# Variants of a minibinder against FlgC

The target was the flagellar basal-body rod protein FlgC.

Target sequence: MSLFSVMNTAATALAAQSLRLNTTASNLANANSTTSSMDTTYRARQPVFAPMFDELSDSGDDAAVGVEVQGIVESQAPLRREYQPGSPMADADGYVFMSNVNVIEEMANMISASRSYQTNIEIMDAAKQMLTRTLSIGQQ

Starting binder sequence: SSFFFISKDVIILLIEIKGYDVVFIYDKKTKKFSLAIKGPDNPEVRRIAEEKFEEFKKFVESQ

All structures and binding outcomes here are predictions, with no experimental measurements behind them.

## Step 1: S7Q + K38F

S7Q + K38F ranked lower than the start, which remained the working design. Binder loop residue S7 had hydrogen-bonded to target N22, and K38 on strand 4 had rested against target M107. The variant could not be placed reliably. Glutamine may have been too long for that hydrogen bond, or phenylalanine too rigid to replace lysine.

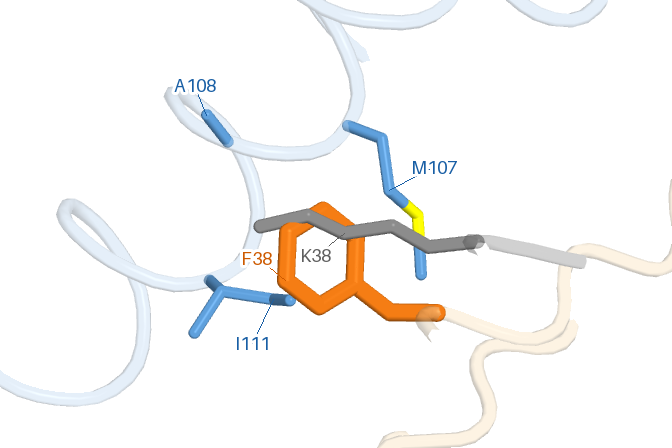
K38F near target M107, A108 and I111, with the old side chain gray, the new one orange and target residues blue. In every panel, a dashed line is a polar contact in that particular model; the text follows the consensus of the predictions, so the two can differ.

## Step 2: D9Y + V23A + F33Y

With D9Y + V23A + F33Y, predicted affinity rose sharply, and all three changes entered the working design. In the binder loop, Y9 lay against target N22, which aspartate had only grazed. On strand 3, A23 kept valine's contact with target M107 but gave up M110, which binder I25 now reached. Position 33 on strand 4 had no lasting target contact either way. The smaller alanine may have let the sheet settle closer, although its effect was not isolated.

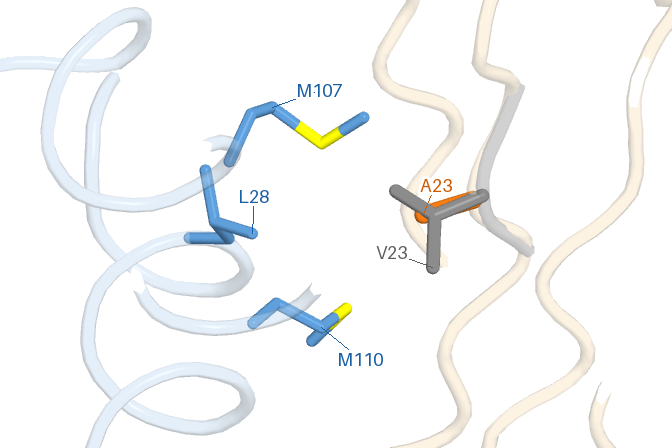
V23A beside target L28, M107 and M110.

## Step 3: V10L + L14W + I25L

V10L + L14W + I25L ranked far lower and was dropped. On binder strand 2, V10 had met target N22 and A25, and L14 target I111; binder I25 had covered target A25, L28 and M110. No dependable complex emerged. As all three replacements were hydrophobic, size or shape was the likelier problem, perhaps the bulk of tryptophan.

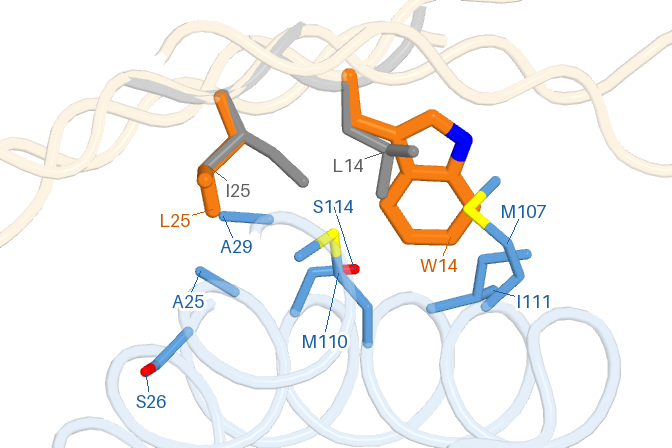
I25L and L14W overlaid on the earlier pose, near target A25, A29, M110 and I111.

## Step 4: V22F + D27K

Computed binding went down steeply with V22F + D27K, leaving the working design unchanged. Both strand 3 residues had been peripheral, V22 brushing target M107 and D27 skimming target S26, A29 and N30. The variant's placement was uncertain, and these faint contacts did not explain so large a loss.

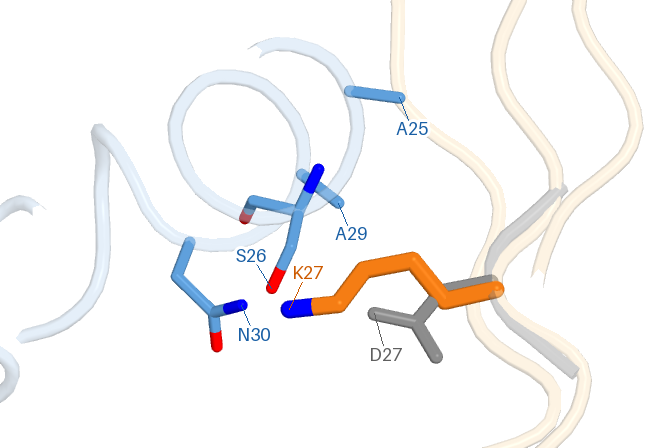
D27K overlaid on the earlier pose, near target S26, A29 and N30.

## Step 5: F5V + L14M

F5V + L14M was predicted to weaken binding greatly and was not kept. The ring of F5, on binder strand 1, had sat against target S18, L21 and Y117, while binder L14 met target I111. No reliable arrangement was found. Valine probably could not span the ring's patch, though the more flexible methionine may have contributed.

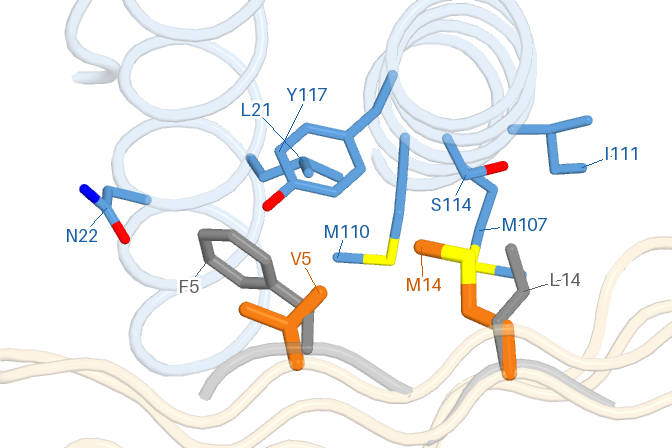
F5V and L14M overlaid on the earlier pose, near target L21, I111 and Y117.

## Step 6: F3P + D21G + A23S

Predicted affinity fell sharply for F3P + D21G + A23S, which was discarded. F3 on binder strand 1 had contacted target L21, S114 and Y117; on strand 3, D21 had met target I111 and A23 target M107. The new contacts could not be assigned. Proline and glycine both tend to destabilize strands, so the sheet may have suffered along with its nonpolar contacts.

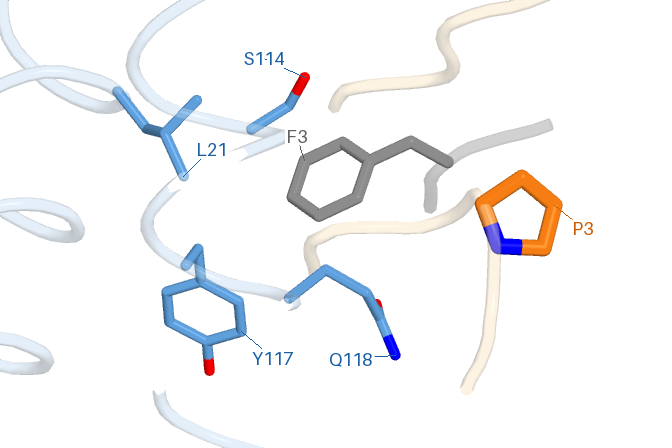
F3P overlaid on the earlier pose, near target L21, S114, Y117 and Q118.

## Step 7: V22K + K32F + A36S

V22K + K32F + A36S ranked much lower, and the working design stood. On binder strand 4, K32 had hydrogen-bonded to the backbone of target A29, and A36 had touched target M107, which binder V22 grazed. The complex was poorly defined. Phenylalanine's side chain cannot donate that bond, and the polar lysine and serine may have suited methionine badly.

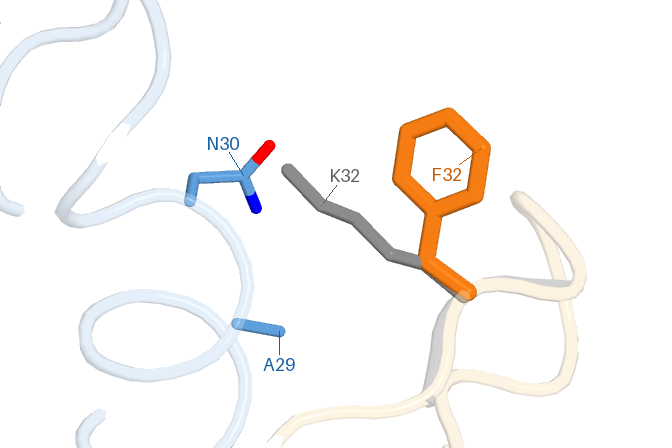
K32F overlaid on the earlier pose, near target A29 and N30.

## Step 8: F4L + D27T

F4L + D27T ranked higher and became the working design. Position 4 on strand 1 made no persistent target contact before or after. Binder T27 brushed only target A29, whereas aspartate had also skimmed S26 and N30, and binder L14 gained target M110. Removing a charge at the rim or subtly adjusting the sheet could have helped, but the two changes were not separated.

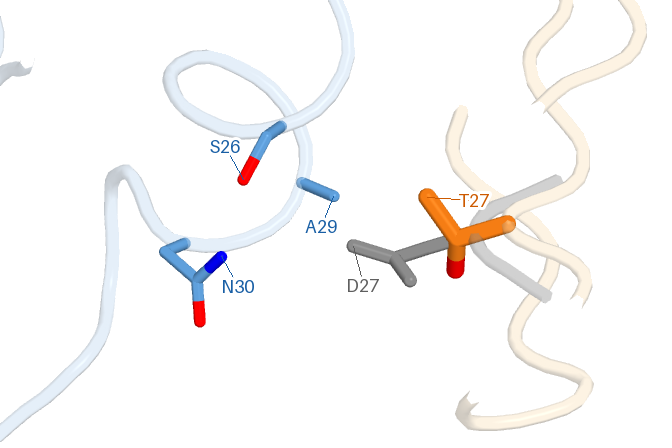
D27T beside target S26, A29 and N30.

## Step 9: L14D + V22A + A23R

With L14D + V22A + A23R, computed binding went far down, and none was retained. Binder L14 had lain against target M110 and I111, while A23 and, faintly, V22 met target M107. The variant had no trustworthy placement. Burying charged aspartate and arginine against these nonpolar residues would probably have been costly.

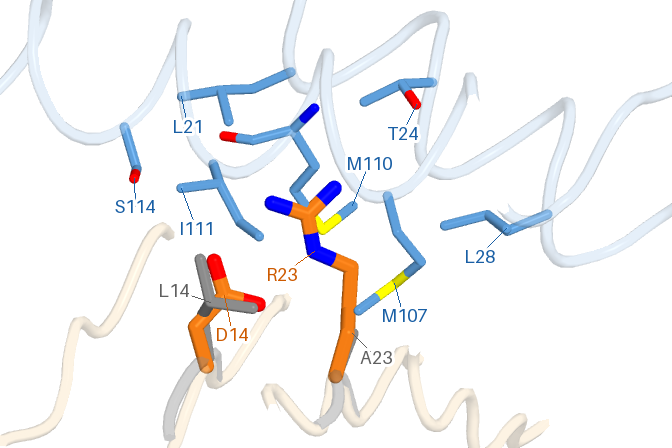
A23R and L14D overlaid on the earlier pose, near target L28, M107, M110 and I111.

## Step 10: L14K + D21A

L14K + D21A was predicted to weaken binding and was set aside. Binder K14 still reached target I111 but lost leucine's contact with M110, and binder A21 met target I111 as aspartate had. Lysine's aliphatic stem seemingly replaced only part of the leucine, although removing the aspartate could also have mattered.

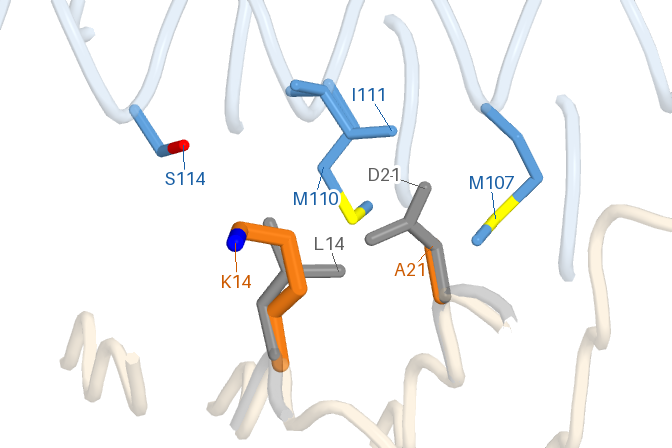
L14K and D21A beside target M107, M110, I111 and S114.

## Step 11: V10F + I25Y + S34V

V10F + I25Y + S34V ranked far below the working design and was dropped. Binder V10 had contacted target N22 and A25, binder I25 target A25, L28 and M110, and S34 on strand 4 target A29. No convincing binding mode remained. Tyrosine may have been too large and polar for the site of I25, but no single change could be blamed.

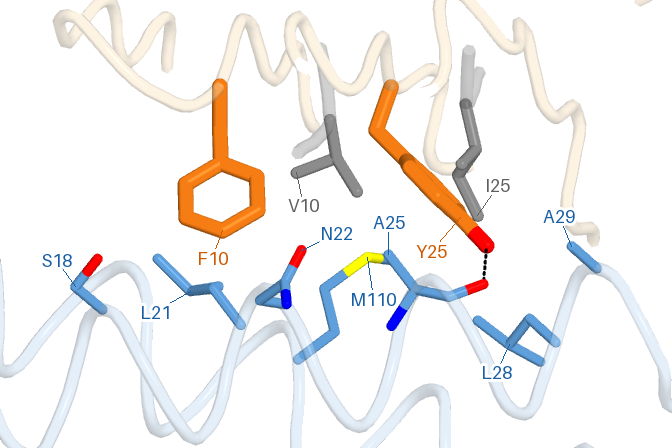
I25Y and V10F near target N22, A25, L28 and M110.

## Step 12: F5Y + S34Y + E51K

A large fall in predicted affinity followed F5Y + S34Y + E51K, so the working design stayed. Binder Y5 kept target L21 and Y117 and hydrogen-bonded to S18 and N22. Binder Y34 exchanged target A29 for L28 and M107, with a hydrogen bond to the L28 backbone. Position 51, in the binder helix, had no stable target contact in either form.

The binder also shifted. Its L14 gained target S114 and R115, and its D21 formed a salt bridge with R115, but binder F3, I12 and L14 lost target L21, A25 and M110, respectively. The added polar bonds apparently did not repay the lost hydrophobic packing.

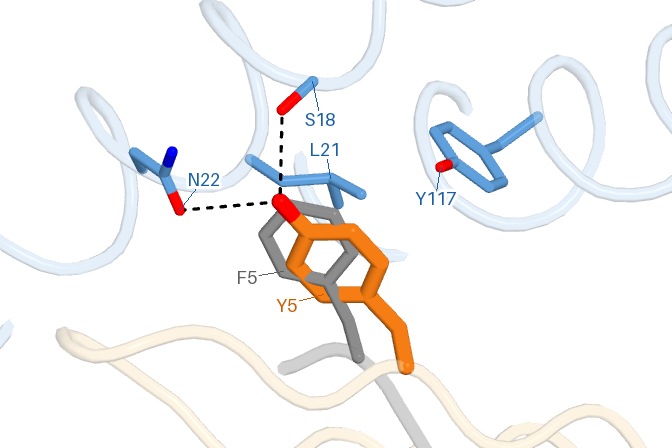
F5Y beside target S18, L21, N22 and Y117.

## Step 13: L14K + I25P

L14K + I25P ranked much lower and was not adopted. Binder L14 had covered target M110 and I111, and binder I25 target A25, L28 and M110; the variant could not be positioned with confidence. L14K had allowed a defined complex in step 10, which pointed to proline, lacking a backbone amide hydrogen, as a likely disruptor of strand 3.

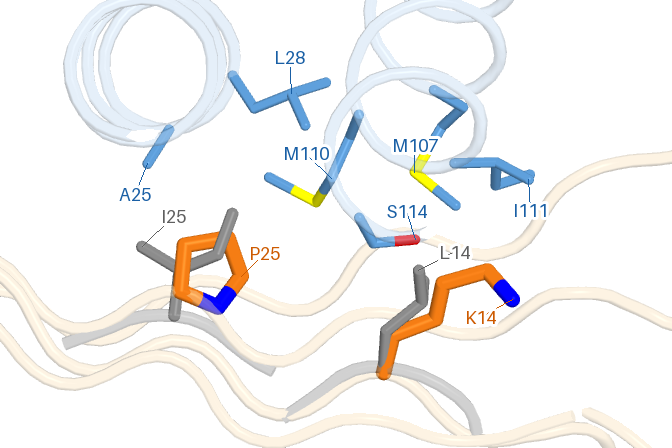
I25P and L14K overlaid on the earlier pose, near target A25, L28, M110 and I111.

## Step 14: F5V + A23R

For F5V + A23R, predicted affinity fell steeply, and the pair was discarded. Binder F5 had engaged target S18, L21 and Y117, and binder A23 target M107. As when these changes appeared in steps 5 and 9, no reliable complex resulted. This suggested a need for a ring at 5 and a compact residue at 23, though neither was changed alone.

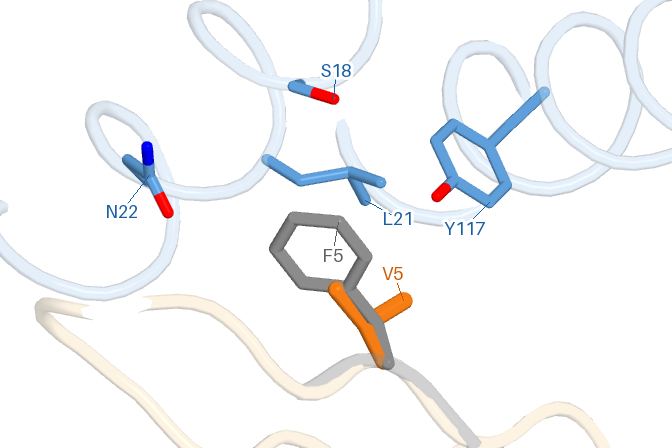
F5V overlaid on the earlier pose, near target S18, L21, N22 and Y117.

## Step 15: L14I + A36L + K38V

L14I + A36L + K38V was predicted to weaken binding severely and was left behind. Binder I14 retained target I111 but lost M110. Binder L36 pressed against target L28 and M107, which alanine had only brushed, while V38 gave up target M107 and merely grazed I111. Target A29 gained packing from binder K32 and lost it from S34. The extra bulk at 36 may have held the sheet away from contacts it needed.

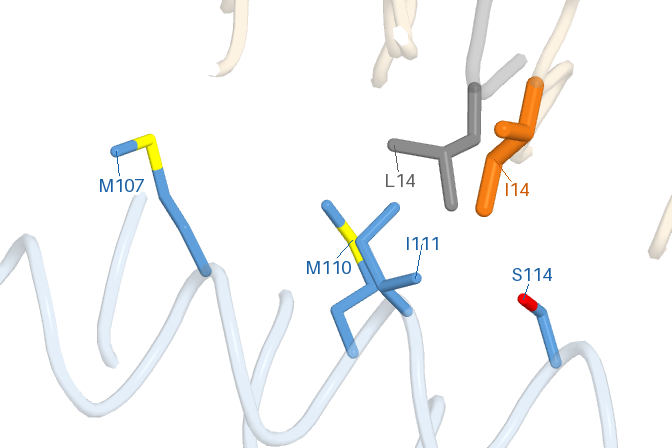
L14I beside target M107, M110, I111 and S114.

## Step 16: F3Y + S7A + K32L

Computed binding went down sharply with F3Y + S7A + K32L, and the working design was retained. Binder F3 had lain against target L21, S114, Y117 and Q118, while binder S7 and K32 hydrogen-bonded to target N22 and the A29 backbone, respectively. Placement became uncertain. Alanine and leucine side chains cannot make those bonds, so the added hydroxyl at 3 was only one possible cause.

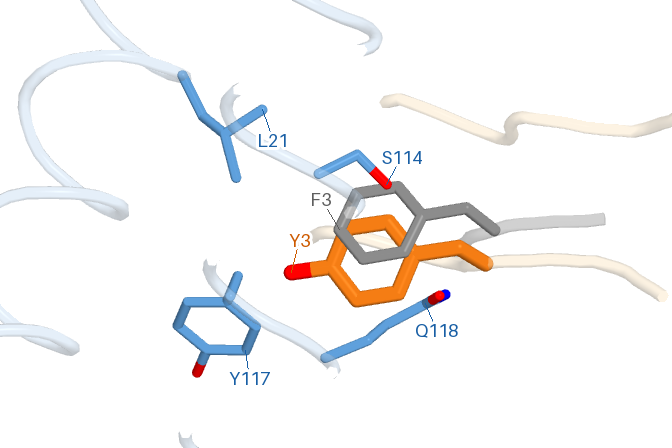
F3Y near target L21, S114, Y117 and Q118.

## Step 17: Y9D + V10F + R47K

Y9D + V10F + R47K was predicted to strengthen binding and was carried forward. Binder F10 kept valine's contacts with target N22 and A25 and extended to S26. Restoring binder D9 removed tyrosine's contact with target N22, and binder K32 lost its hydrogen bond to target A29. Helix position 47 formed no lasting target contact. The ring's wider reach plausibly outweighed these losses, and V10F now seemed unlikely to explain step 11 by itself.

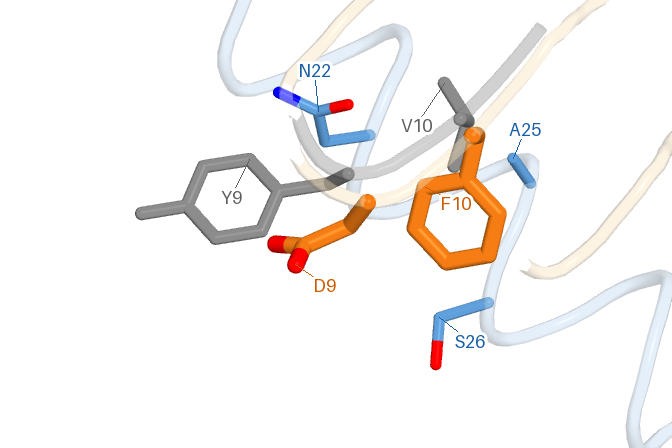
V10F and Y9D beside target N22, A25 and S26.

## Step 18: F5Q + F10V + D21L

F5Q + F10V + D21L ranked far lower and was not kept. Binder F5 had covered target S18, L21 and Y117, binder F10 target N22, A25 and S26, and binder D21 target I111. The variant lacked a dependable pose. Earlier working designs had accommodated V10, so suspicion fell more on polar glutamine at 5, with D21L unresolved.

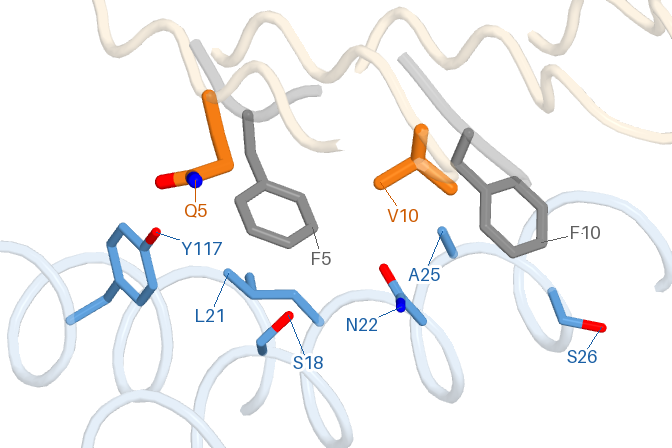
F5Q and F10V near target S18, L21, N22, A25, S26 and Y117.

## Step 19: F3H + L14V + V22M

With F3H + L14V + V22M, predicted affinity fell greatly, and the working design held. Binder H3 hydrogen-bonded to target S114 and touched Q118, but lost L21 and Y117. Binder V14 kept target M110 and traded I111 for S114. Binder M22, like valine, only skimmed target M107, and binder A36 gained target L28. Again, a new hydrogen bond appeared to be poor compensation for hydrophobic contacts.

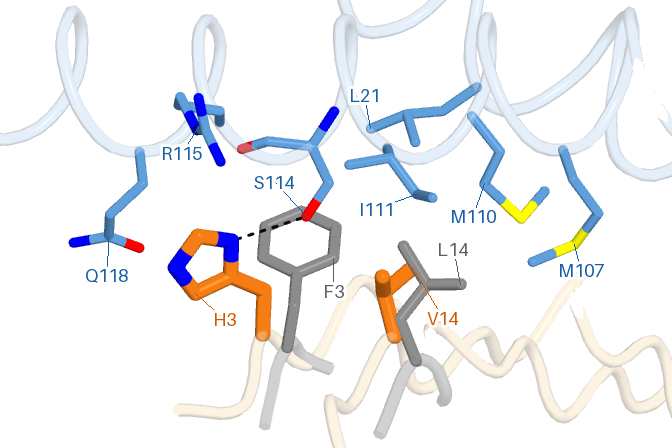
F3H and L14V beside target L21, M110, I111, S114 and Q118.

## The final design and what FlgC favors

The best design came from step 17 and ranked far higher than the start. It carried F4L + V10F + V23A + D27T + F33Y + R47K, with position 9 back at aspartate, and its interface was predicted with confidence.

Final binder sequence: SSFLFISKDFIILLIEIKGYDVAFIYTKKTKKYSLAIKGPDNPEVRKIAEEKFEEFKKFVESQ

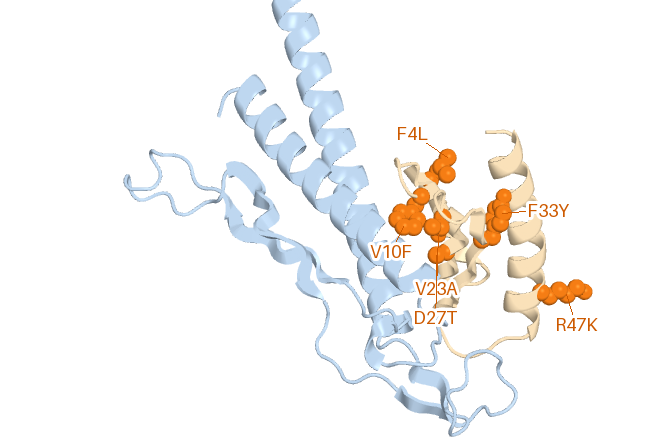
The final complex, with the target pale blue, the binder pale orange and side chains that differ from the start as orange spheres.

The predictions favored a largely hydrophobic sheet laid across the target's helices. Because changes always came in groups, the preferences at single positions remain inferences. Phenylalanines at binder positions 3 and 5 covered target L21 and Y117, and another at 10 spanned target N22, A25 and S26. Aliphatic binder residues I12, L14 and I25 together engaged target L21, A25, L28, M110 and I111. Opposite target M107, the favored binder residues were small A23 and A36 and the long, flexible K38. Binder S7 supplied a hydrogen bond to target N22, small S34 fitted against target A29, and D21 lay against target I111.

The predictions disfavored variants with proline in the strands, charge at binder positions 14 or 23, smaller or more polar residues at 3 or 5, or added bulk at 25, 34 or 36. Every variant that replaced binder L14 ranked lower. Extra hydrogen bonds or a salt bridge did not raise predicted affinity when packing against target L21 and the M110–I111 patch was sacrificed.